Designing an antibody Fv against a PqqD family protein

The target, a PqqD family protein from Eubacteriales: MKTKKGFLLRHLGDEAMVVAIGEASKSFNGMIRLNETGAFYWKELEQGATPEELVAKTLERYEGVDAETARRDVQAFLESIEVALESDGADH

The starting antibody Fv: VH: QVQLVQSGAEVKKPGSSVKVSCKASGGTSRGLIYSWVRQAPGQGLEYLGYILLKNGKTNYNEKFKGRVTITADKSTSTAYMELSSLRSEDTAVYYCARSFYPGKNVDVIFEVWGQGTMVTVSS VL: DVVMTQSPLSLPVTLGQPASISCRSSQSLLDSDGENDLNWFQQRPGQSPRRLIYKNIFRMSGVPDRFSGSGSGTDFTLKISRVEAEDVGVYYCMQELQAPYTFGQGTKLEIK

Structure prediction before any mutation:
């Protein structure tokens, strides 16, 4: 899974924002606000990651998070940003 | 690109009901809020209420409570607004809008509006 | 209900000149996160409304930087630094702090 081209991440202190530019802005006229954990997920997805890879990296990064919580949080995040994700092998 | 396509214009008699549909075309409809807003001819915008698609929870403007019902069908990506006991004052363009529900680590601020549905109430 | 009051209700402006629209709420719109739940919408003639400004100060994607919001608590302002012909329409403020969400009366911006 990988983020679409034209979604630009910017950091503002502890928060990050993603905005659509170029062709992406024609189909997405909003913004995506991310906390520190959300920005971490986003950066991994910019390079390409499976849900399982994100869970593994979450468990490495954060103390006291169990695997079931990490899976739920990753799944919820991916569902929330679906508009910004490339489809596997499909043109969107 | 995501579009909201609303049902066509309606002419209704006082005392009847109208049900306006709002179908999402293109893209996906997950984690969503559907809102309904109306605008009488030459007047401003008035909020009717919303539905959270996730759990079907609704919130209605007290002015319309008892007369307005908002529903959604996840399988067809369609929201509905029904207004009963119509009066001439209900003559307006009715808009739907779609936005995202805030998440734990992410808040997607993205909004799309339907084209509007003219409802005319006359004897 | 939170009452939203706009002024002026009619705003004729010369092309290229600034415009300023005021919005006042009957109670503070500051939320528990320290953000103002005040939004600005534009409705061009014959079109559906669109959100321009979210939480008082954030422009929606694709909104020109000549649009800006300011203020806090109960008093808010939308500014257009240089009015263009495409800016003709009606502008509404809206609060999203407390249901039912409510709009101001609208300000009709026209070119002189």
């Amino acid at each position: 899974m990988k983020t679409k081209k034209g979604f630009l991440l910017r950091h503002l202190g502890d928060e990050a924002m993603v905005v659509a530019i170029g062709e992406a802005s024609k189909s997405f006229n909003g913004m995506i606000r991310l906390n520190e954990t959300g920005a971490f997920y986003w950066k991994e997805l910019e390079q390409g990651a499976t849900p399982e890879e994100l869970v593994a990296k979450t468990l490495e990064r954060y103390e006291g998070v169990d695997a079931e919580t990490a899976r739920r949080d990753v799944q919820a995040f991916l569902e929330s940003i679906e508009v910004a994700l490339e489809s596997d092998g499909a043109d969107h | 690109q995501v579009q909201l396509v609303q049902s066509g214009a309606e002419v209704k008699k006082p005392g009847s009901s109208v049900k306006v549909s709002c179908k999402a075309s293109g893209g996906t409809s997950r984690g969503l809020i559907y809102s309904w807003v109306r605008q009488a001819p030459g007047q401003g915008l008035e909020y009717l209420g919303y539905i959270l698609l996730k759990n079907g929870k609704t919130n209605y403007n007290e002015k319309f409570k008892g007369r307005v019902t908002i529903t959604a069908d996840k399988s067809t990506s369609t929201a509905y607004m029904e207004l009963s006991s119509l009066r001439s004052e209900d003559t307006a363009v009715y808009y739907c809008a779609r936005s995202f529900y805030p998440g734990k680590n992410v808040d997607v601020i993205f909004e799309v509006w339907g084209q509007g549905t003219m409802v005319t109430v006359s004897s | 209900d939170v009452v939203m009051t706009q002024s002026p209700l009619s705003l004729p402006v010369t092309l290229g000149q600034p415009a300023s629209i005021s919005c006042r709420s009957s109670q503070s719109l500051l939320d528990s996160d320290g953000e103002n739940d005040l939004n600005w919408f534009q409705q061009r003639p014959g079109q559906s409304p669109r959100r321009l400004i979210y939480k008082n100060i954030f422009r929606m994607s694709g909104v020109p930087d000549r649009f800006s919001g300011s203020g806090s608590g109960t008093d808010f302002t939308l500014k257009i630094s240089r009015v263009e012909a495409e800016d003709v329409g009606v502008y509404y403020c809206m609060q999203e702090l407390q249901a039912p969400y409510t709009f101001g009366q609208g300000t009709k911006l026209e070119i002189k």

The site centres on a target strand, Met31 to Leu34, with neighbouring loops and a helix that includes Asp73 to Val83. The antibody's CDR-H3 loop runs along the strand, pairing backbone to backbone. Antibody residues are marked heavy or light and numbered sequentially along each chain.

All structures and binding effects here are computed, not measured. Each design is made from, and compared with, the best so far, called the parent.

Is binding impaired by heavy Phe110Lys with light Met60Asp? Prediction: yes, severely. In the parent, heavy Phe110 rests against target Phe28 and Asn29, while light Met60 has no lasting contact. The new design has no reliable bound position. Lysine is the likelier culprit, since it alters the interface directly, but the pair cannot be separated.

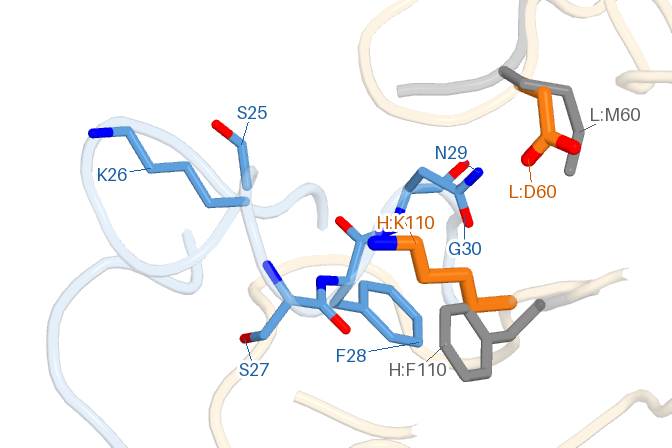
Heavy Phe110Lys and light Met60Asp, laid onto the parent's pose near target Phe28 and Asn29, with old side chains gray, new ones orange and target residues blue. These views use one predicted model apiece and draw its polar contacts as dashes; some don't hold up in repeat predictions, and the text doesn't count them.

Could heavy Phe100Tyr boost affinity for the target? Prediction: yes, it likely does. This CDR-H3 residue grazes target Ser80 as phenylalanine and target Val83 as tyrosine. Elsewhere, heavy Asp107 gains a salt bridge to target Arg33, while a hydrogen bond from heavy Thr28 to target Glu82 and some light-chain packing disappear. The benefit may therefore be indirect. This design becomes the parent.

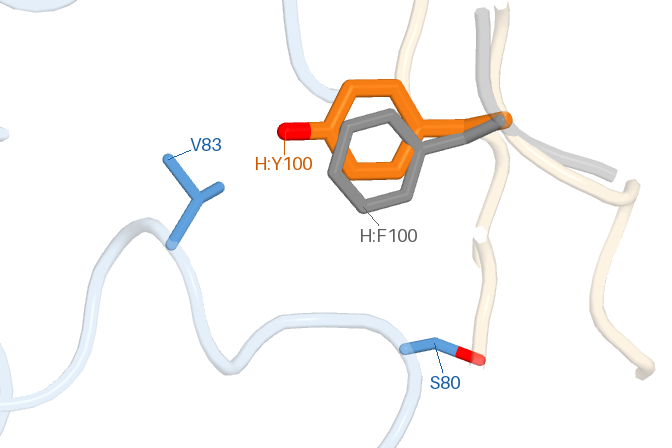
Heavy Phe100Tyr beside target Ser80 and Val83.

Weaker or stronger: the antibody with heavy Val108His? Prediction: much weaker. The valine nestles against target Phe28 and Ile32, and with histidine no convincing complex forms. A larger, polar ring probably fits this hydrophobic patch poorly.

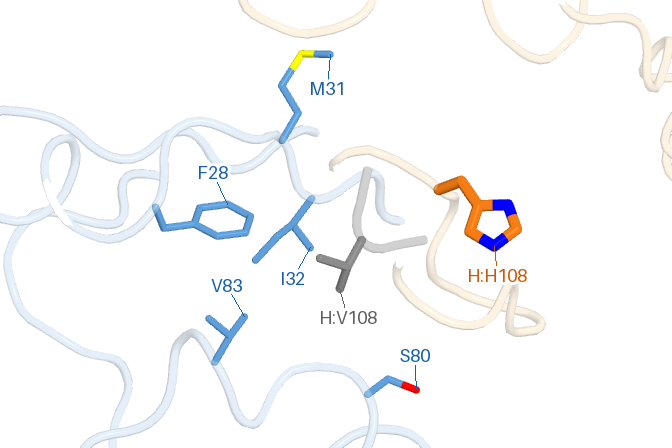
Heavy Val108His, laid onto the parent's pose near target Phe28 and Ile32.

Does binding suffer with heavy Ser29His and heavy Asn105Thr? Prediction: yes, greatly. In CDR-H1, histidine packs against target Glu82 and Val83 and hydrogen-bonds to the former, where serine only skimmed the helix. Threonine keeps the backbone hydrogen bond to target Asn35 but lacks asparagine's additional one, and heavy Asp107 and Ile109 lose contacts with target Arg33. These losses may outweigh the gains, though neither substitution is tested alone.

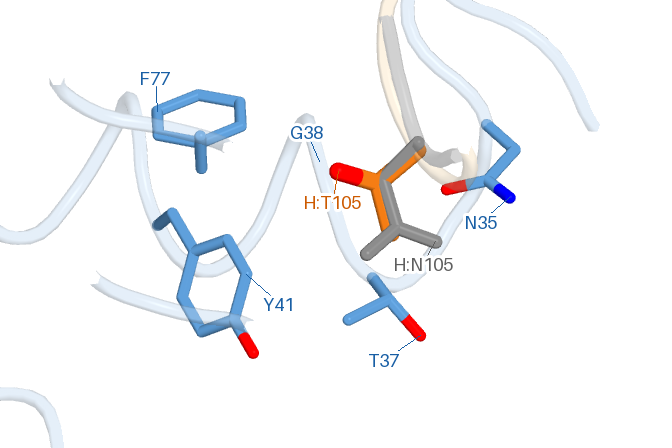
Heavy Asn105Thr beside target Asn35 and Thr37.

Could heavy Tyr100Leu tighten binding? Prediction: no, it likely reduces binding sharply. Tyrosine brushes target Val83, whereas leucine holds no steady contact, and new light-chain contacts do not compensate. So small a lost contact hardly explains the drop; perhaps an aromatic ring here supports the shape of CDR-H3.

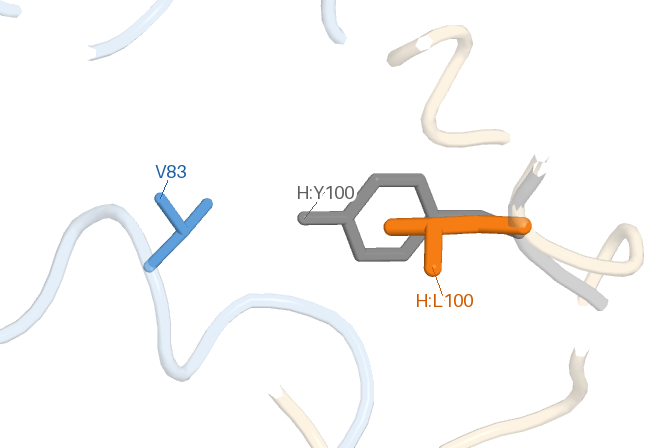
Heavy Tyr100Leu near target Val83.

Weaker or stronger: heavy Arg30Lys together with light Phe58Tyr? Prediction: weaker. Arginine lies against target Glu79 and forms a salt bridge with it, while lysine, equally charged but shorter, scarcely reaches it. In CDR-L2, tyrosine trades packing with target Met17 for Glu15 and hydrogen-bonds to target Glu15 and Arg33. The lost bridge is a plausible cause, but either substitution could contribute.

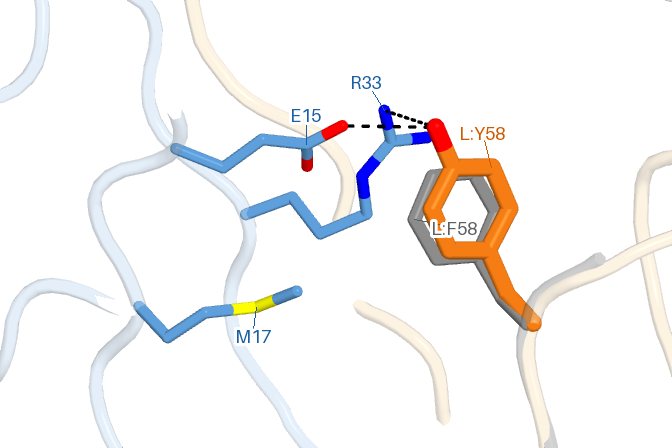
Light Phe58Tyr beside target Glu15, Met17 and Arg33.

Is binding impaired by heavy Asn105Pro? Prediction: yes, severely. Asparagine contacts target Thr37 and holds target Asn35 through both backbone and side chain. With proline, the antibody cannot be placed with confidence. Proline has neither a backbone NH nor a side-chain amide, so it probably breaks this pairing.

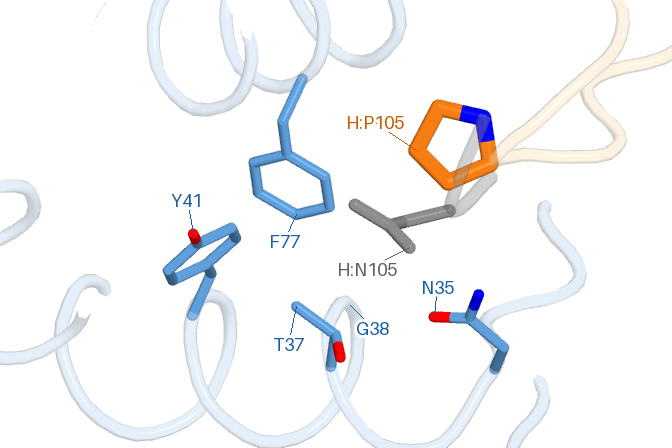
Heavy Asn105Pro with target Asn35 and Thr37.

Could heavy Ser29Phe with heavy Tyr100Phe boost affinity? Prediction: yes, binding likely improves. Where serine only skimmed target Glu79 and Glu82, heavy Phe29 lies against target Glu82 and Val83. The restored heavy Phe100 also presses on that valine. Covering it with aromatic rings plausibly helps, although the credit belongs to the pair. This design becomes the parent.

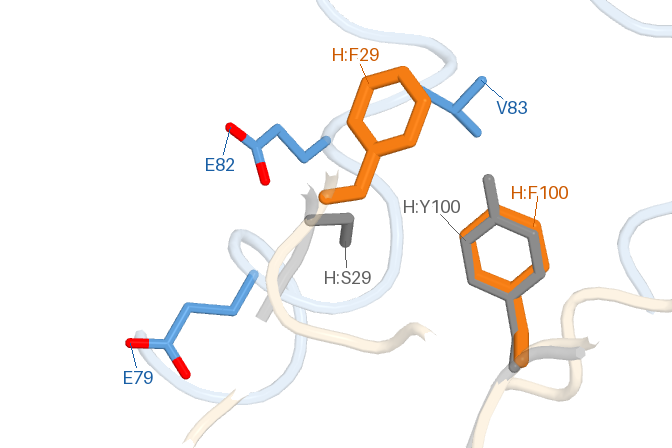
Heavy Ser29Phe and Tyr100Phe beside target Glu79, Glu82 and Val83.

Weaker or stronger: the antibody with heavy Asn105Pro and heavy Val108Ile? Prediction: far weaker. The parent uses these positions to hold target Asn35, Thr37, Phe28 and Ile32, and the new design yields no dependable complex. Proline alone has the same effect in the earlier parent, so we learn little about isoleucine.

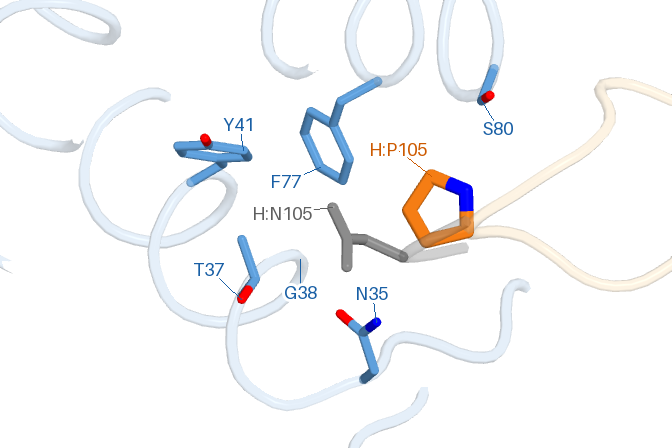
Heavy Asn105Pro with target Asn35, Thr37 and Phe77.

Does heavy Phe110His impair binding? Prediction: no, it is roughly preserved. Histidine keeps phenylalanine's packing along target Phe28, Asn29 and Gly30 and adds a hydrogen bond to that asparagine. This loop seems to accept a polar partner, but without a clear gain the parent stays.

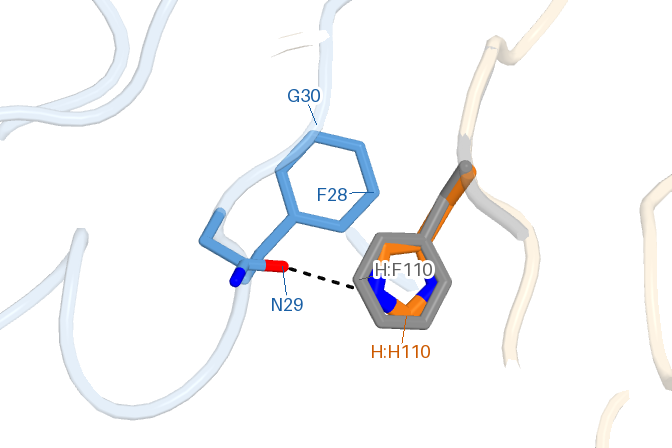
Heavy Phe110His beside target Phe28, Asn29 and Gly30.

Could heavy Val106Glu strengthen binding? Prediction: no, it likely weakens it greatly. Valine sits against target Leu34 and Phe77, between strand and helix. With glutamate no trustworthy arrangement emerges, probably because burying a charge among hydrophobic side chains is costly.

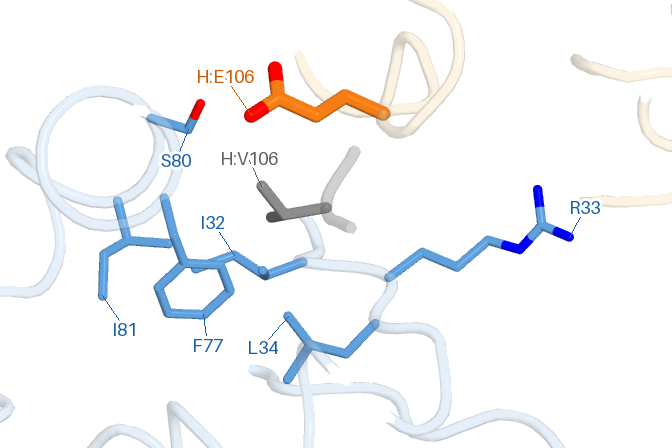
Heavy Val106Glu, laid onto the parent's pose near target Leu34 and Phe77.

Weaker or stronger: heavy Val106Gln combined with heavy Ile109Asn? Prediction: much weaker. In the parent, the valine meets target Leu34 and Phe77, and the isoleucine both packs against target Met31 and pairs with its backbone. With the two amides, the antibody's placement is uncertain. Even uncharged polar groups seem unwelcome at one or both positions.

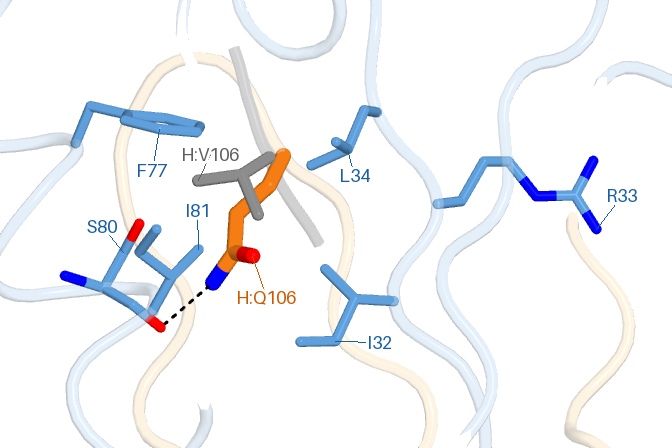
Heavy Val106Gln with target Leu34, Phe77 and Ile81.

Is binding impaired by heavy Phe110Glu? Prediction: not at all; it is enhanced. Glutamate keeps contact with target Phe28 and Gly30 and replaces packing against target Asn29 with a hydrogen bond to its backbone. Elsewhere, heavy Asp107 and light Glu35 lose salt bridges to target Arg33, but light Glu35 also escapes the like charge of target Glu15.

A carboxylate can accept a hydrogen bond from a backbone NH, which may explain the gain. That reading fits histidine, which lacks this backbone bond and comes out level, and lysine, whose side chain can only donate. This design becomes the parent.

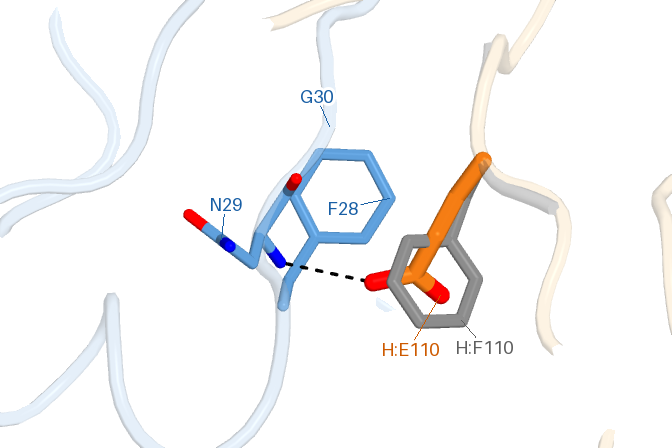
Heavy Phe110Glu beside target Phe28, Asn29 and Gly30.

Could heavy Gly103Leu with heavy Asp107Gln boost affinity? Prediction: no, binding likely stays level. Leucine reaches target Ala76, where glycine only grazed target Ser80. Glutamine keeps the backbone pairing with target Arg33 and adds a hydrogen bond, and light Glu35 regains its bridge to that arginine. However, heavy Lys104 lets go of target Asp73, and heavy Asn105 loses a hydrogen bond to target Asn35. Gains and losses appear to cancel, and the parent stays.

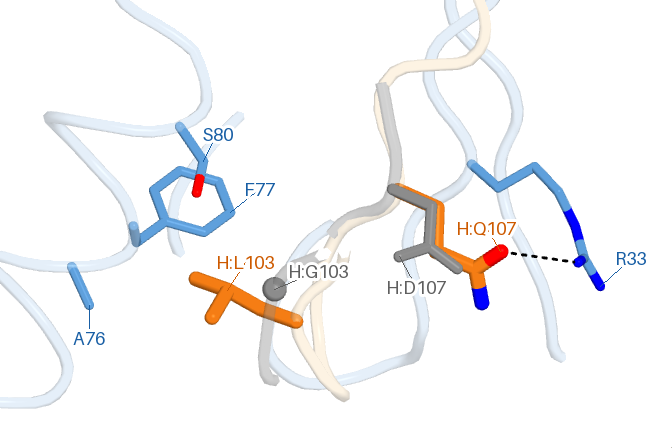
Heavy Asp107Gln and Gly103Leu beside target Arg33, Ala76 and Ser80.

Weaker or stronger: the antibody with heavy Phe100Tyr and heavy Lys104Pro? Prediction: neither. Either ring rests on target Val83. Proline gives up lysine's salt bridge to target Asp73 and its backbone hydrogen bond to target Asn35, settling against target Ala76 instead. That bridge seems dispensable, at least alongside tyrosine. Neither substitution is carried forward.

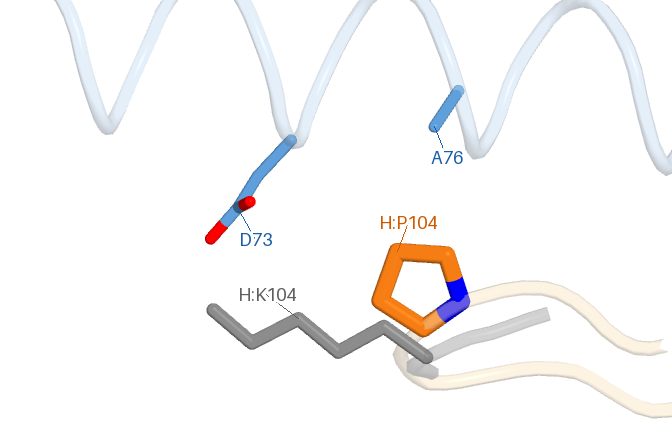
Heavy Lys104Pro beside target Asp73 and Ala76.

Does binding suffer with heavy Val108Asp? Prediction: yes, severely. Valine's snug contact with target Phe28 and Ile32 gives way to a complex too uncertain to interpret. Aspartate is close to valine in size, so, taken with histidine, it suggests that this patch rejects polarity.

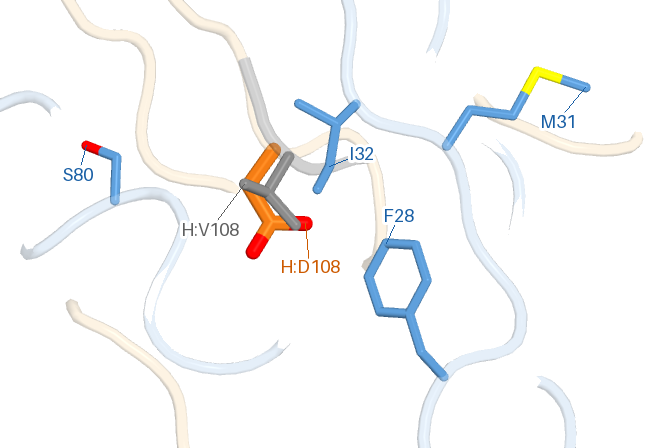
Heavy Val108Asp, laid onto the parent's pose near target Phe28 and Ile32.

The best design overall carries heavy Ser29Phe and heavy Phe110Glu, with heavy position 100 back at its original phenylalanine. It is predicted to bind far better than the starting antibody, and its interface is modelled with confidence.

Its sequence: VH: QVQLVQSGAEVKKPGSSVKVSCKASGGTFRGLIYSWVRQAPGQGLEYLGYILLKNGKTNYNEKFKGRVTITADKSTSTAYMELSSLRSEDTAVYYCARSFYPGKNVDVIEEVWGQGTMVTVSS VL: DVVMTQSPLSLPVTLGQPASISCRSSQSLLDSDGENDLNWFQQRPGQSPRRLIYKNIFRMSGVPDRFSGSGSGTDFTLKISRVEAEDVGVYYCMQELQAPYTFGQGTKLEIK

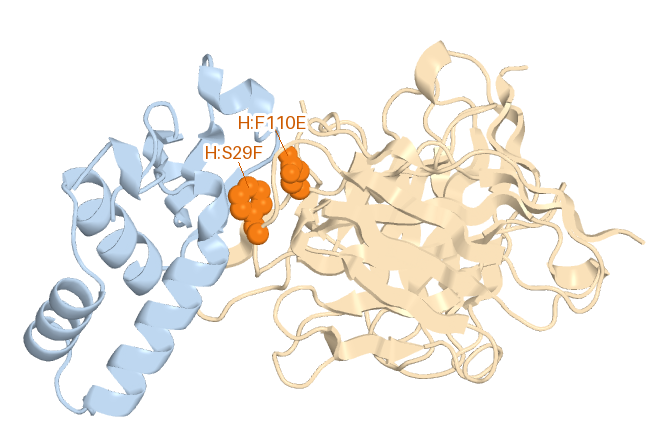
The whole final complex, with the target pale blue, the antibody pale orange and the side chains that differ from the start as orange spheres.

What, then, does this target want from a binder? The predictions favor a CDR-H3 whose heavy residues 105, 107 and 109 pair backbones with target Asn35, Arg33 and Met31. They favor asparagine at heavy 105 and hydrophobic side chains along the strand: heavy Val106 against target Leu34 and Phe77, heavy Val108 against target Phe28 and Ile32, and, less certainly, heavy Ile109 against target Met31.

Around that core, they favor glutamate at heavy 110 for the backbone of target Asn29, and an aromatic ring at heavy 100. Paired substitutions also point to phenylalanine at heavy 29 over target Val83 and arginine at heavy 30 beside target Glu79, while the side chains at heavy 103, 104 and 107 appear more adaptable. The predictions argue against proline at heavy 105, leucine at heavy 100, probably lysine at heavy 110, and polar or charged side chains at heavy 106 and 108.